Q: The target is a lipocalin-like domain-containing protein from Methylobacterium.

Target sequence: MRGLVAILAIGFGLPAAQALEADAVVGTWRLVTATRKIVETGEVIDAYGGPKPNGWITYGRDGRMMVVCAFEGRARPAANDTMSDADRIHLHKTFFAYAGTYQFDADRVTHTIDTSWNEAWTGTSQVRHVEQRGRQLIYTTTPFKFNVDGKLSIITLIWEKYP

Starting minibinder sequence: NVFDKVDYSKAKNPEEELDILLKFIVKEVDKLEKKDGPQSFDEAGTRDEEPAKLYKEMNEAYEKQYRKVLS

Predicted starting complex, target first:
């Protein structure tokens, strides 16, 4: 019949959907894949140095988020007593970490950044399109210039709930 | 909003509409950079008023078309 029963079966319209979305994001998530679409060519490649970057994102019930990500293929310094300037630059360019507050709605998350490895990001907001598929969140950026080569790019991230 | 000018009439589906938009975005970014020099279109955005407006409008247009692909 008209969807009144279906509305009651989904039952809980906006409040139930909002509650499930809040519960769905709270916790720790591990990065599974990160791919980059180069907008000009349509080419899709690994975004963070290889197929298995090491990333973690945590969403707290207190409204705070934190993320760290190390690209694949990061050079391990040969010794603890020295690290060249080139090593430091490489390690900085192949890593990101930031924290702030978050707001999740049906198909987007907004991160408002107050702490960042890149000070240019402190005080800014970023928006990701988000799709939830079971225990995975699929994030898609809007187009932006990728820091390695300046080419306009769209990043797709797949996060998986941990544990 | 410059992205209101995009002509989707040749697209057969939402994926083709998104491709048309993406090509338009590349052209608009190229146009801006020819006028004002290289711009940071990263997740932090830009602090210059005109590039920040273009970036915001681009993101709004992209989000609208991307949702069509997902629906």
């Amino acid at each position: 019949m008209r969807g009144l029963v279906a509305i009651l079966a989904i039952g809980f319209g906006l409040p139930a959907a909002q509650a499930l979305e809040a519960d769905a994001v709270v916790g720790t998530w591990r990065l599974v894949t990160a791919t980059r679409k180069i907008v000009e060519t349509g080419e899709v490649i690994d975004a963070y140095g290889g197929p298995k970057p090491n990333g973690w994102i945590t969403y707290g019930r207190d409204g705070r988020m934190m993320v760290v990500c190390a690209f694949e293929g990061r050079a391990r310094p040969a010794a603890n007593d020295t690290m060249s300037d080139a090593d430091r630059i490489h390690l900085h360019k192949t890593f990101f970490a930031y924290a702030g507050t978050y707001q999740f709605d049906a198909d987007r998350v907004t991160h408002t950044i107050d702490t960042s490895w890149n000070e240019a990001w402190t005080g800014t907001s970023q928006v990701r399109h988000v799709e939830q598929r079971g225990r995975q969140l699929i994030y898609t950026t809007t187009p932006f210039k990728f820091n390695v080569d300046g080419k306009l790019s769209i990043i797709t991230l797949i996060w998986e709930k941990y544990p | 909003n410059v992205f209101d000018k995009v002509d989707y009439s040749k697209a057969k589906n939402p994926e083709e509409e998104l491709d048309i938009l993406l090509k338009f975005i590349v052209k608009e970014v190229d146009k801006l950079e020819k006028k004002d020099g290289p711009q940071s279109f990263d997740e932090a955005g830009t602090r210059d008023e005109e590039p920040a407006k273009l970036y915001k409008e681009m993101n709004e247009a992209y989000e609208k078309q991307y949702r069509k692909v997902l629906s």

A: All structures and binding effects here are computed predictions that only experiments could confirm.

Q: What do the binder substitutions V26Y and L70H do in the first round?

A: They are predicted to be tolerated, with no real change in rank, so the starting design remains the reference, the best so far. In helix 1, V26 rests against target V39, whereas Y26 lies against target E40 and hydrogen-bonds to it. In helix 2, H70 loses the leucine's contact with target H129. Gains and losses may cancel.

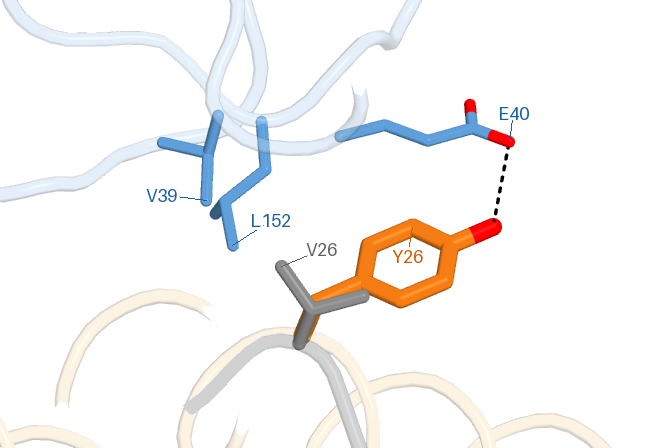
V26Y is shown near target V39, E40 and L152, with the old side chain gray, the new one orange and target residues blue. Dashes in these pictures mark polar contacts in a single prediction; the text goes by what most predictions agree on, which may be fewer bonds.

Q: What about A44N with Y66L?

A: This pair comes out ahead in the prediction and becomes the reference. In the binder's loop, N44 keeps alanine's contact with target W121 and also reaches target Q126, forming a hydrogen bond. In helix 2, L66 still sits against target H129 and T140 but lacks tyrosine's hydrogen bond to T140. An amide plausibly suits the polar glutamine, though neither substitution is tested alone.

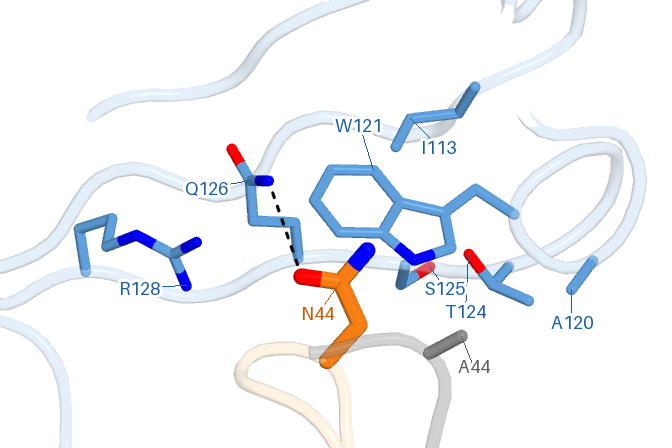
A44N is shown with target W121, T124 and Q126.

Q: How do E43D and L66V fare?

A: They rank lower than the reference. In the loop, D43 preserves the salt bridge to target R128 but loses a backbone hydrogen bond there, along with contact with target W121. V66 reaches target H129 but no longer T140. Both side chains are shorter, so lost reach is a likely cause.

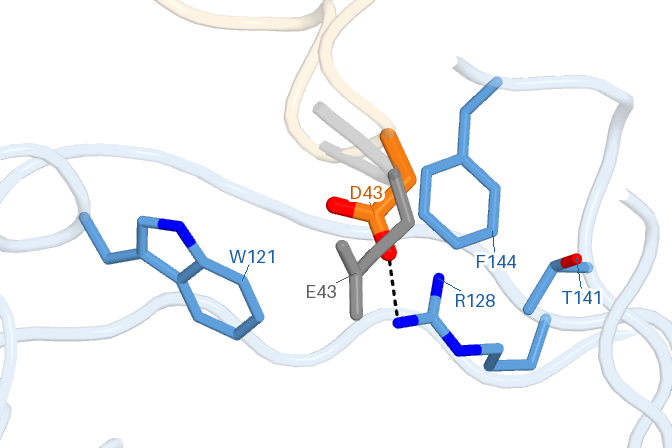
E43D appears beside target W121, R128 and F144.

Q: And L22F together with L70S?

A: The ranking is essentially unchanged, and the reference stays. In helix 1, F22 keeps leucine's contacts with target V39 and I154 and adds target K37. L70 only grazes target H129 and E131, so S70 probably gives up little by making no lasting contact.

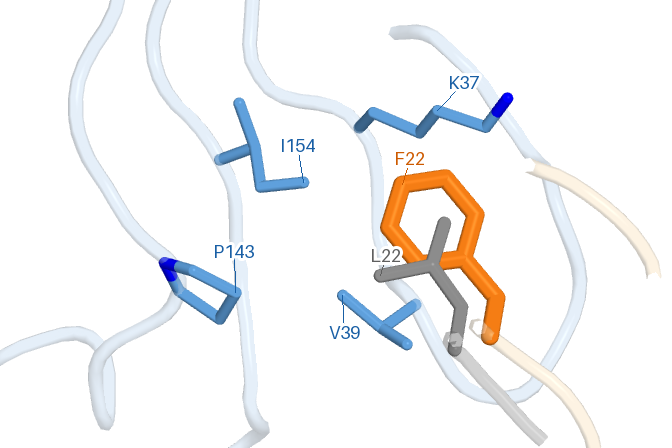
L22F is drawn with target K37, V39 and I154.

Q: What happens with F41Y and N44L?

A: They are predicted to destabilize the complex and are dropped. Binder F41 lies against target F144, K145 and L152, with a backbone-to-backbone hydrogen bond to K145; Y41 merely brushes that lysine. L44 gives up target W121 and Q126 for a faint touch on S125. The loop seems to loosen at both positions.

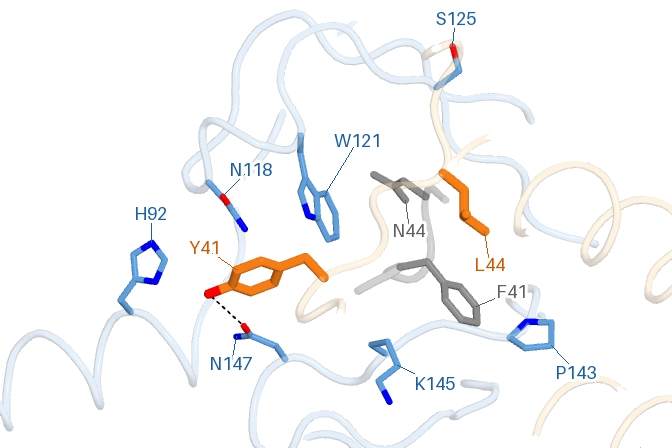
N44L and F41Y are shown near target W121, S125 and K145.

Q: What comes of combining L22F, E33N, F41D and R67K?

A: This design ranks far lower. It cannot be placed reliably on the target, so its contacts are unknown. E33N removes the charge that pairs with target K145, and F41D puts a carboxylate where a ring met hydrophobic residues. These are likelier causes than L22F, tolerated earlier, or R67K, which keeps a positive charge for target D107.

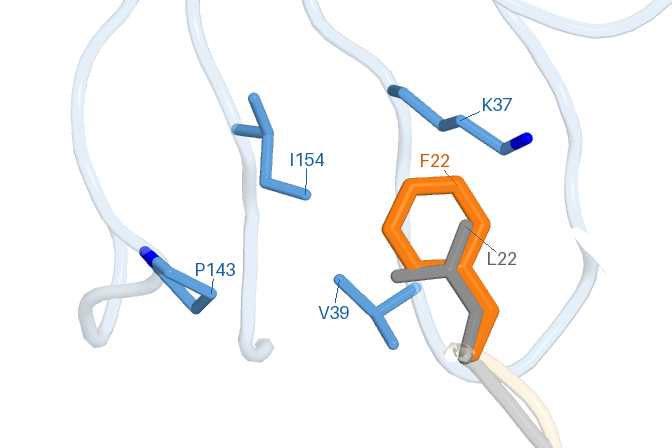
L22F appears among target K37, V39, P143 and I154.

Q: How about E43K and Y62D?

A: The result is expected to be a much weaker binder, with no dependable bound arrangement. E43K reverses the charge facing target R128, while Y62D removes the helix 2 ring that covers target T142, P143 and I154. Either repulsion or lost packing could be responsible.

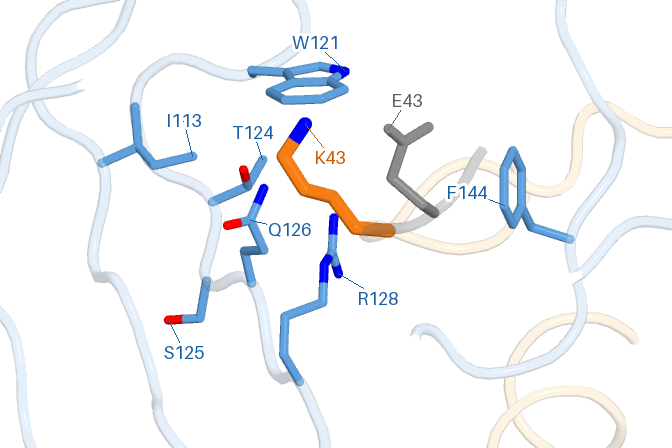
E43K is laid onto the earlier design's pose, near target W121, R128 and F144.

Q: Where do Q39Y and N59S land?

A: They rank higher, and both are carried into a new reference. In the binder's loop, Q39 only skims target K145, while Y39 makes a backbone hydrogen bond to it. In helix 2, S59 stays against target T142 but loses asparagine's hydrogen bond. The loop may sit better, although these contacts do not fully explain the gain.

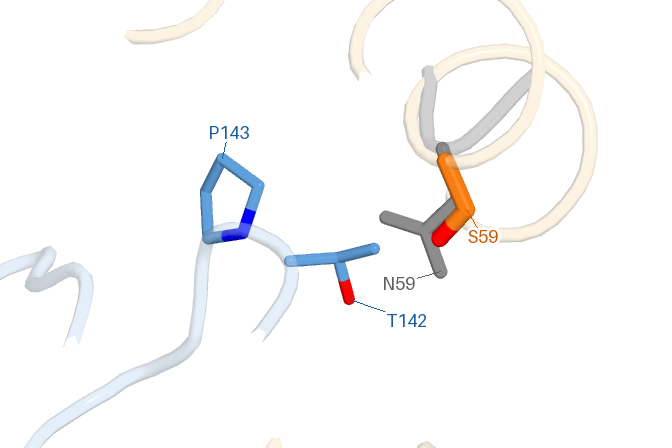
N59S is shown beside target T142 and P143.

Q: What is the effect of D42T, N44Y, Y62L and L70Q?

A: Together they are predicted to be severely damaging, and no trustworthy placement emerges. In the reference, binder D42 hydrogen-bonds to target W121, binder N44 to target T124 and Q126, and binder Y62 supplies broad packing. Disturbing these probably matters more than changing the peripheral L70.

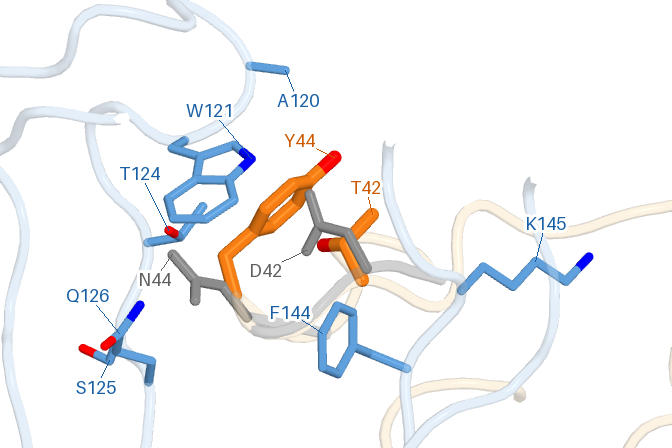
N44Y and D42T are drawn with target W121, T124 and Q126.

Q: And if F41S is paired with E43F?

A: That design comes out behind in the prediction. The binder shifts: S41 hydrogen-bonds to target N147 instead of the K145 backbone, and F43 leans on target K145, with no salt bridge to target R128. The original residues may help hold the loop in register.

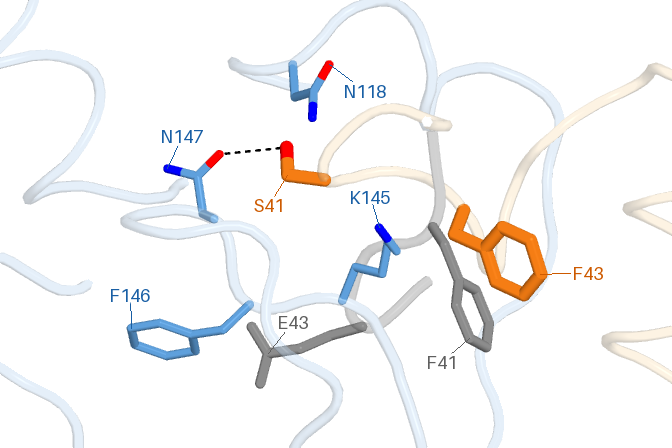
F41S and E43F appear near target K145 and N147, with the old binder laid onto the new pose.

Q: What does a round with V6I, E28Q, D30K and N44P give?

A: It ranks far below the reference. Binder positions 6 and 28 have no lasting target contact before or after, and K30 gains a salt bridge to target E40. P44 touches target W121, T124 and Q126 but loses asparagine's hydrogen bonds, and neighboring binder D42 and E43 lose hydrogen bonds too. Proline, with its constrained backbone and lack of a donor, is the likeliest cause.

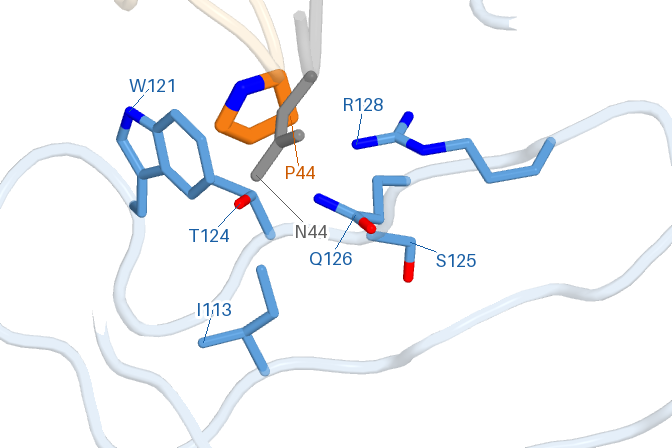
N44P is shown with target W121, T124, Q126 and R128.

Q: What about D30K, Y39I, F41M and Y55Q?

A: This set is predicted to be highly advantageous and becomes the reference. K30 in helix 1 forms a salt bridge with target E40, where aspartate offered a like charge and no steady contact. I39 trades a backbone hydrogen bond for packing against target K145. M41 touches fewer residues than phenylalanine but keeps the backbone pairing with that lysine. Q55 lightly meets target P143 and F144, which Y55 did not. The new charge pair may help, but no substitution is isolated, and D30K did not rescue the previous round.

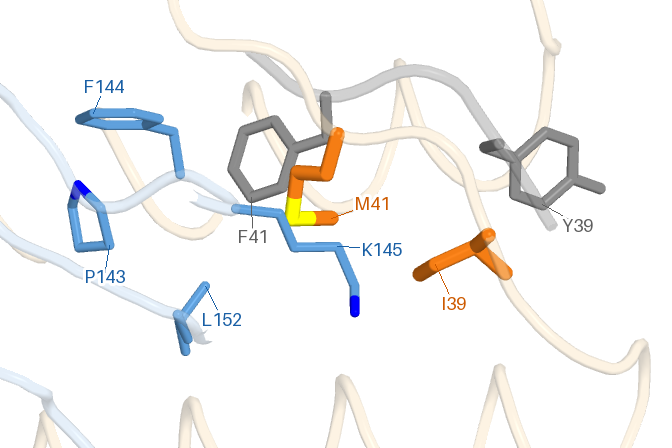
F41M and Y39I are drawn beside target F144, K145 and L152.

Q: How do D19Q, I25V, N44M and R67A compare with that?

A: They fall far behind in the prediction. Binder positions 19 and 25 make only marginal contact either way. M44 spreads over target W121 and T124 through Q126 without asparagine's hydrogen bonds, and A67 loses the salt bridge to target D107. Those polar losses probably outweigh the added packing.

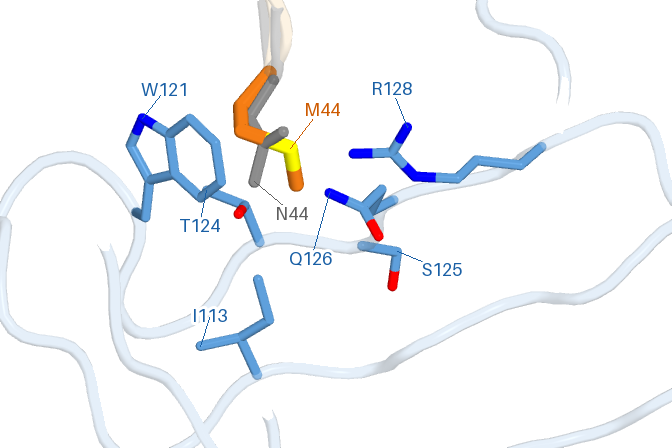
N44M appears with target W121, T124, S125 and Q126.

Q: What follows from L22K, V29I, E33D and S59T?

A: They are predicted to destabilize the complex greatly. K22 still touches target V39 but brings a positive charge close to target K37, and T59 loses the hydrogen bond that serine makes to target T142 in this reference. I29 sits more firmly on target L152, and D33 keeps the salt bridge to target K145. Repulsion between the lysines is a plausible contributor.

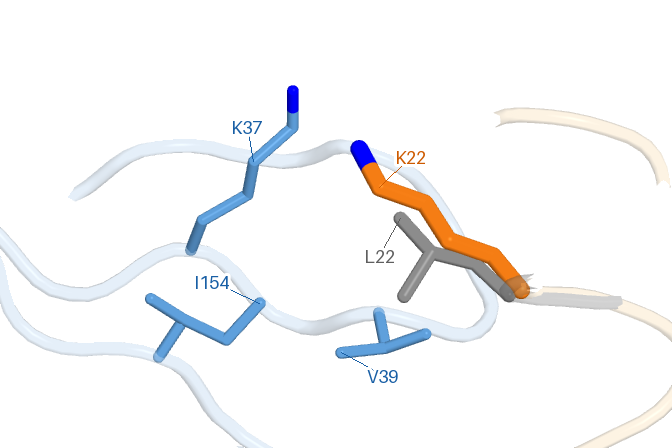
L22K is shown near target K37, V39 and I154.

Q: And N44F with E63D?

A: A much weaker binder is expected. F44 contacts target Y98, I113, W121 and Q126, but its ring cannot replace the hydrogen bonds to T124 and Q126. In helix 2, D63 retains the salt bridge to target R108 while losing contact with target T142. Again, extra hydrophobic surface seems a poor exchange for the amide.

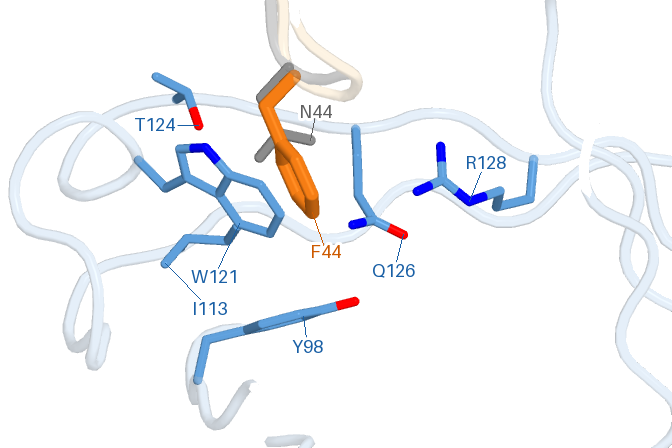
N44F is drawn among target Y98, I113, W121 and Q126.

Q: How does the design respond to E33T and N44V?

A: It ranks much lower. T33 only grazes target K145, where glutamate formed a salt bridge. V44 rests on target W121 and T124, but its side chain cannot hydrogen-bond. Each substitution removes a polar interaction, so their effects cannot be separated.

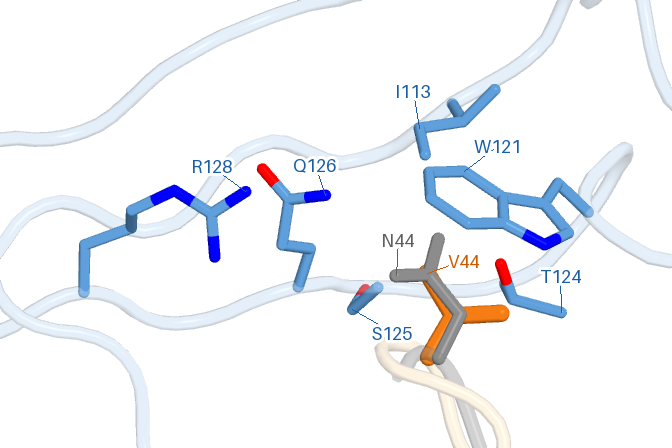
N44V appears beside target W121, T124 and Q126.

Q: What do I25F and V26K do?

A: They are predicted to be damaging, so the reference stands. F25 presses more fully on target P143 and L152 than isoleucine does. K26 stays against target E40 but leaves target V39, and binder K30 loses its salt bridge to E40. The two lysines may compete for space near the same carboxylate.

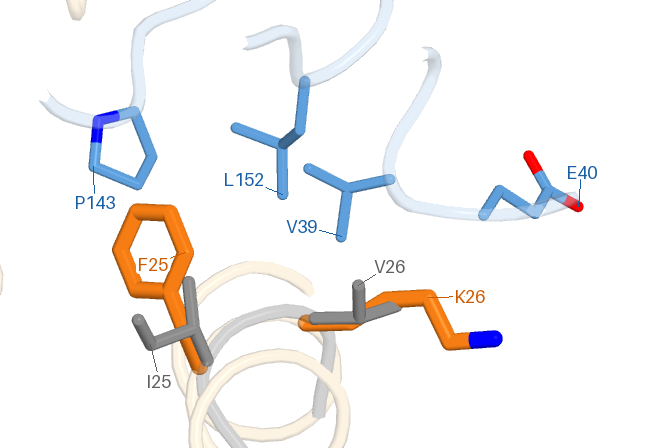
V26K and I25F are shown with target V39, E40, P143 and L152.

Q: Which design ranks highest overall?

A: The reference from round twelve, which is expected to be a much stronger binder than the start. It carries D30K, Q39I, F41M, A44N, Y55Q, N59S and Y66L.

Its sequence: NVFDKVDYSKAKNPEEELDILLKFIVKEVKKLEKKDGPISMDENGTRDEEPAKLQKEMSEAYEKQLRKVLS

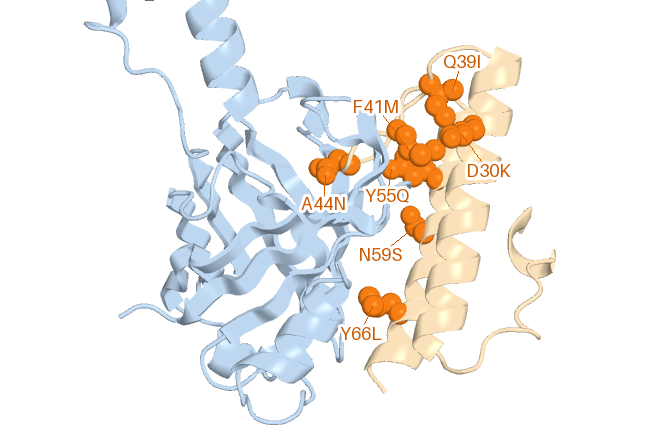
The whole final complex is shown with the target pale blue, the binder pale orange and side chains that differ from the start as orange spheres.

Q: What does this target want from a binder?

A: The predictions favor a loop anchored by specific polar interactions, although substitutions always come in groups, so individual roles are inferred. The clearest preference is binder N44, hydrogen-bonding to target T124 and Q126 beside W121. Next to it, D42 bonds to target W121 and E43 pairs with target R128. Methionine or phenylalanine at binder position 41 preserves the backbone pairing with target K145, against which binder I39 also rests.

On the helices, the predictions favor hydrophobic packing flanked by complementary charges. Binder L22 and V26 cover target V39, binder Y62 covers target T142, P143 and I154, and binder L66 meets target H129 and T140. Binder K30, E33, E63 and R67 pair with target E40, K145, R108 and D107, respectively, while binder position 70 tolerates change.

They disfavor designs with hydrophobic residues, aromatics or proline in place of N44, with serine, aspartate or tyrosine at 41, or without E43 or Y62. Removing the flanking salt bridges also looks costly, as does placing lysine at binder position 22 or 26, close to another positive charge.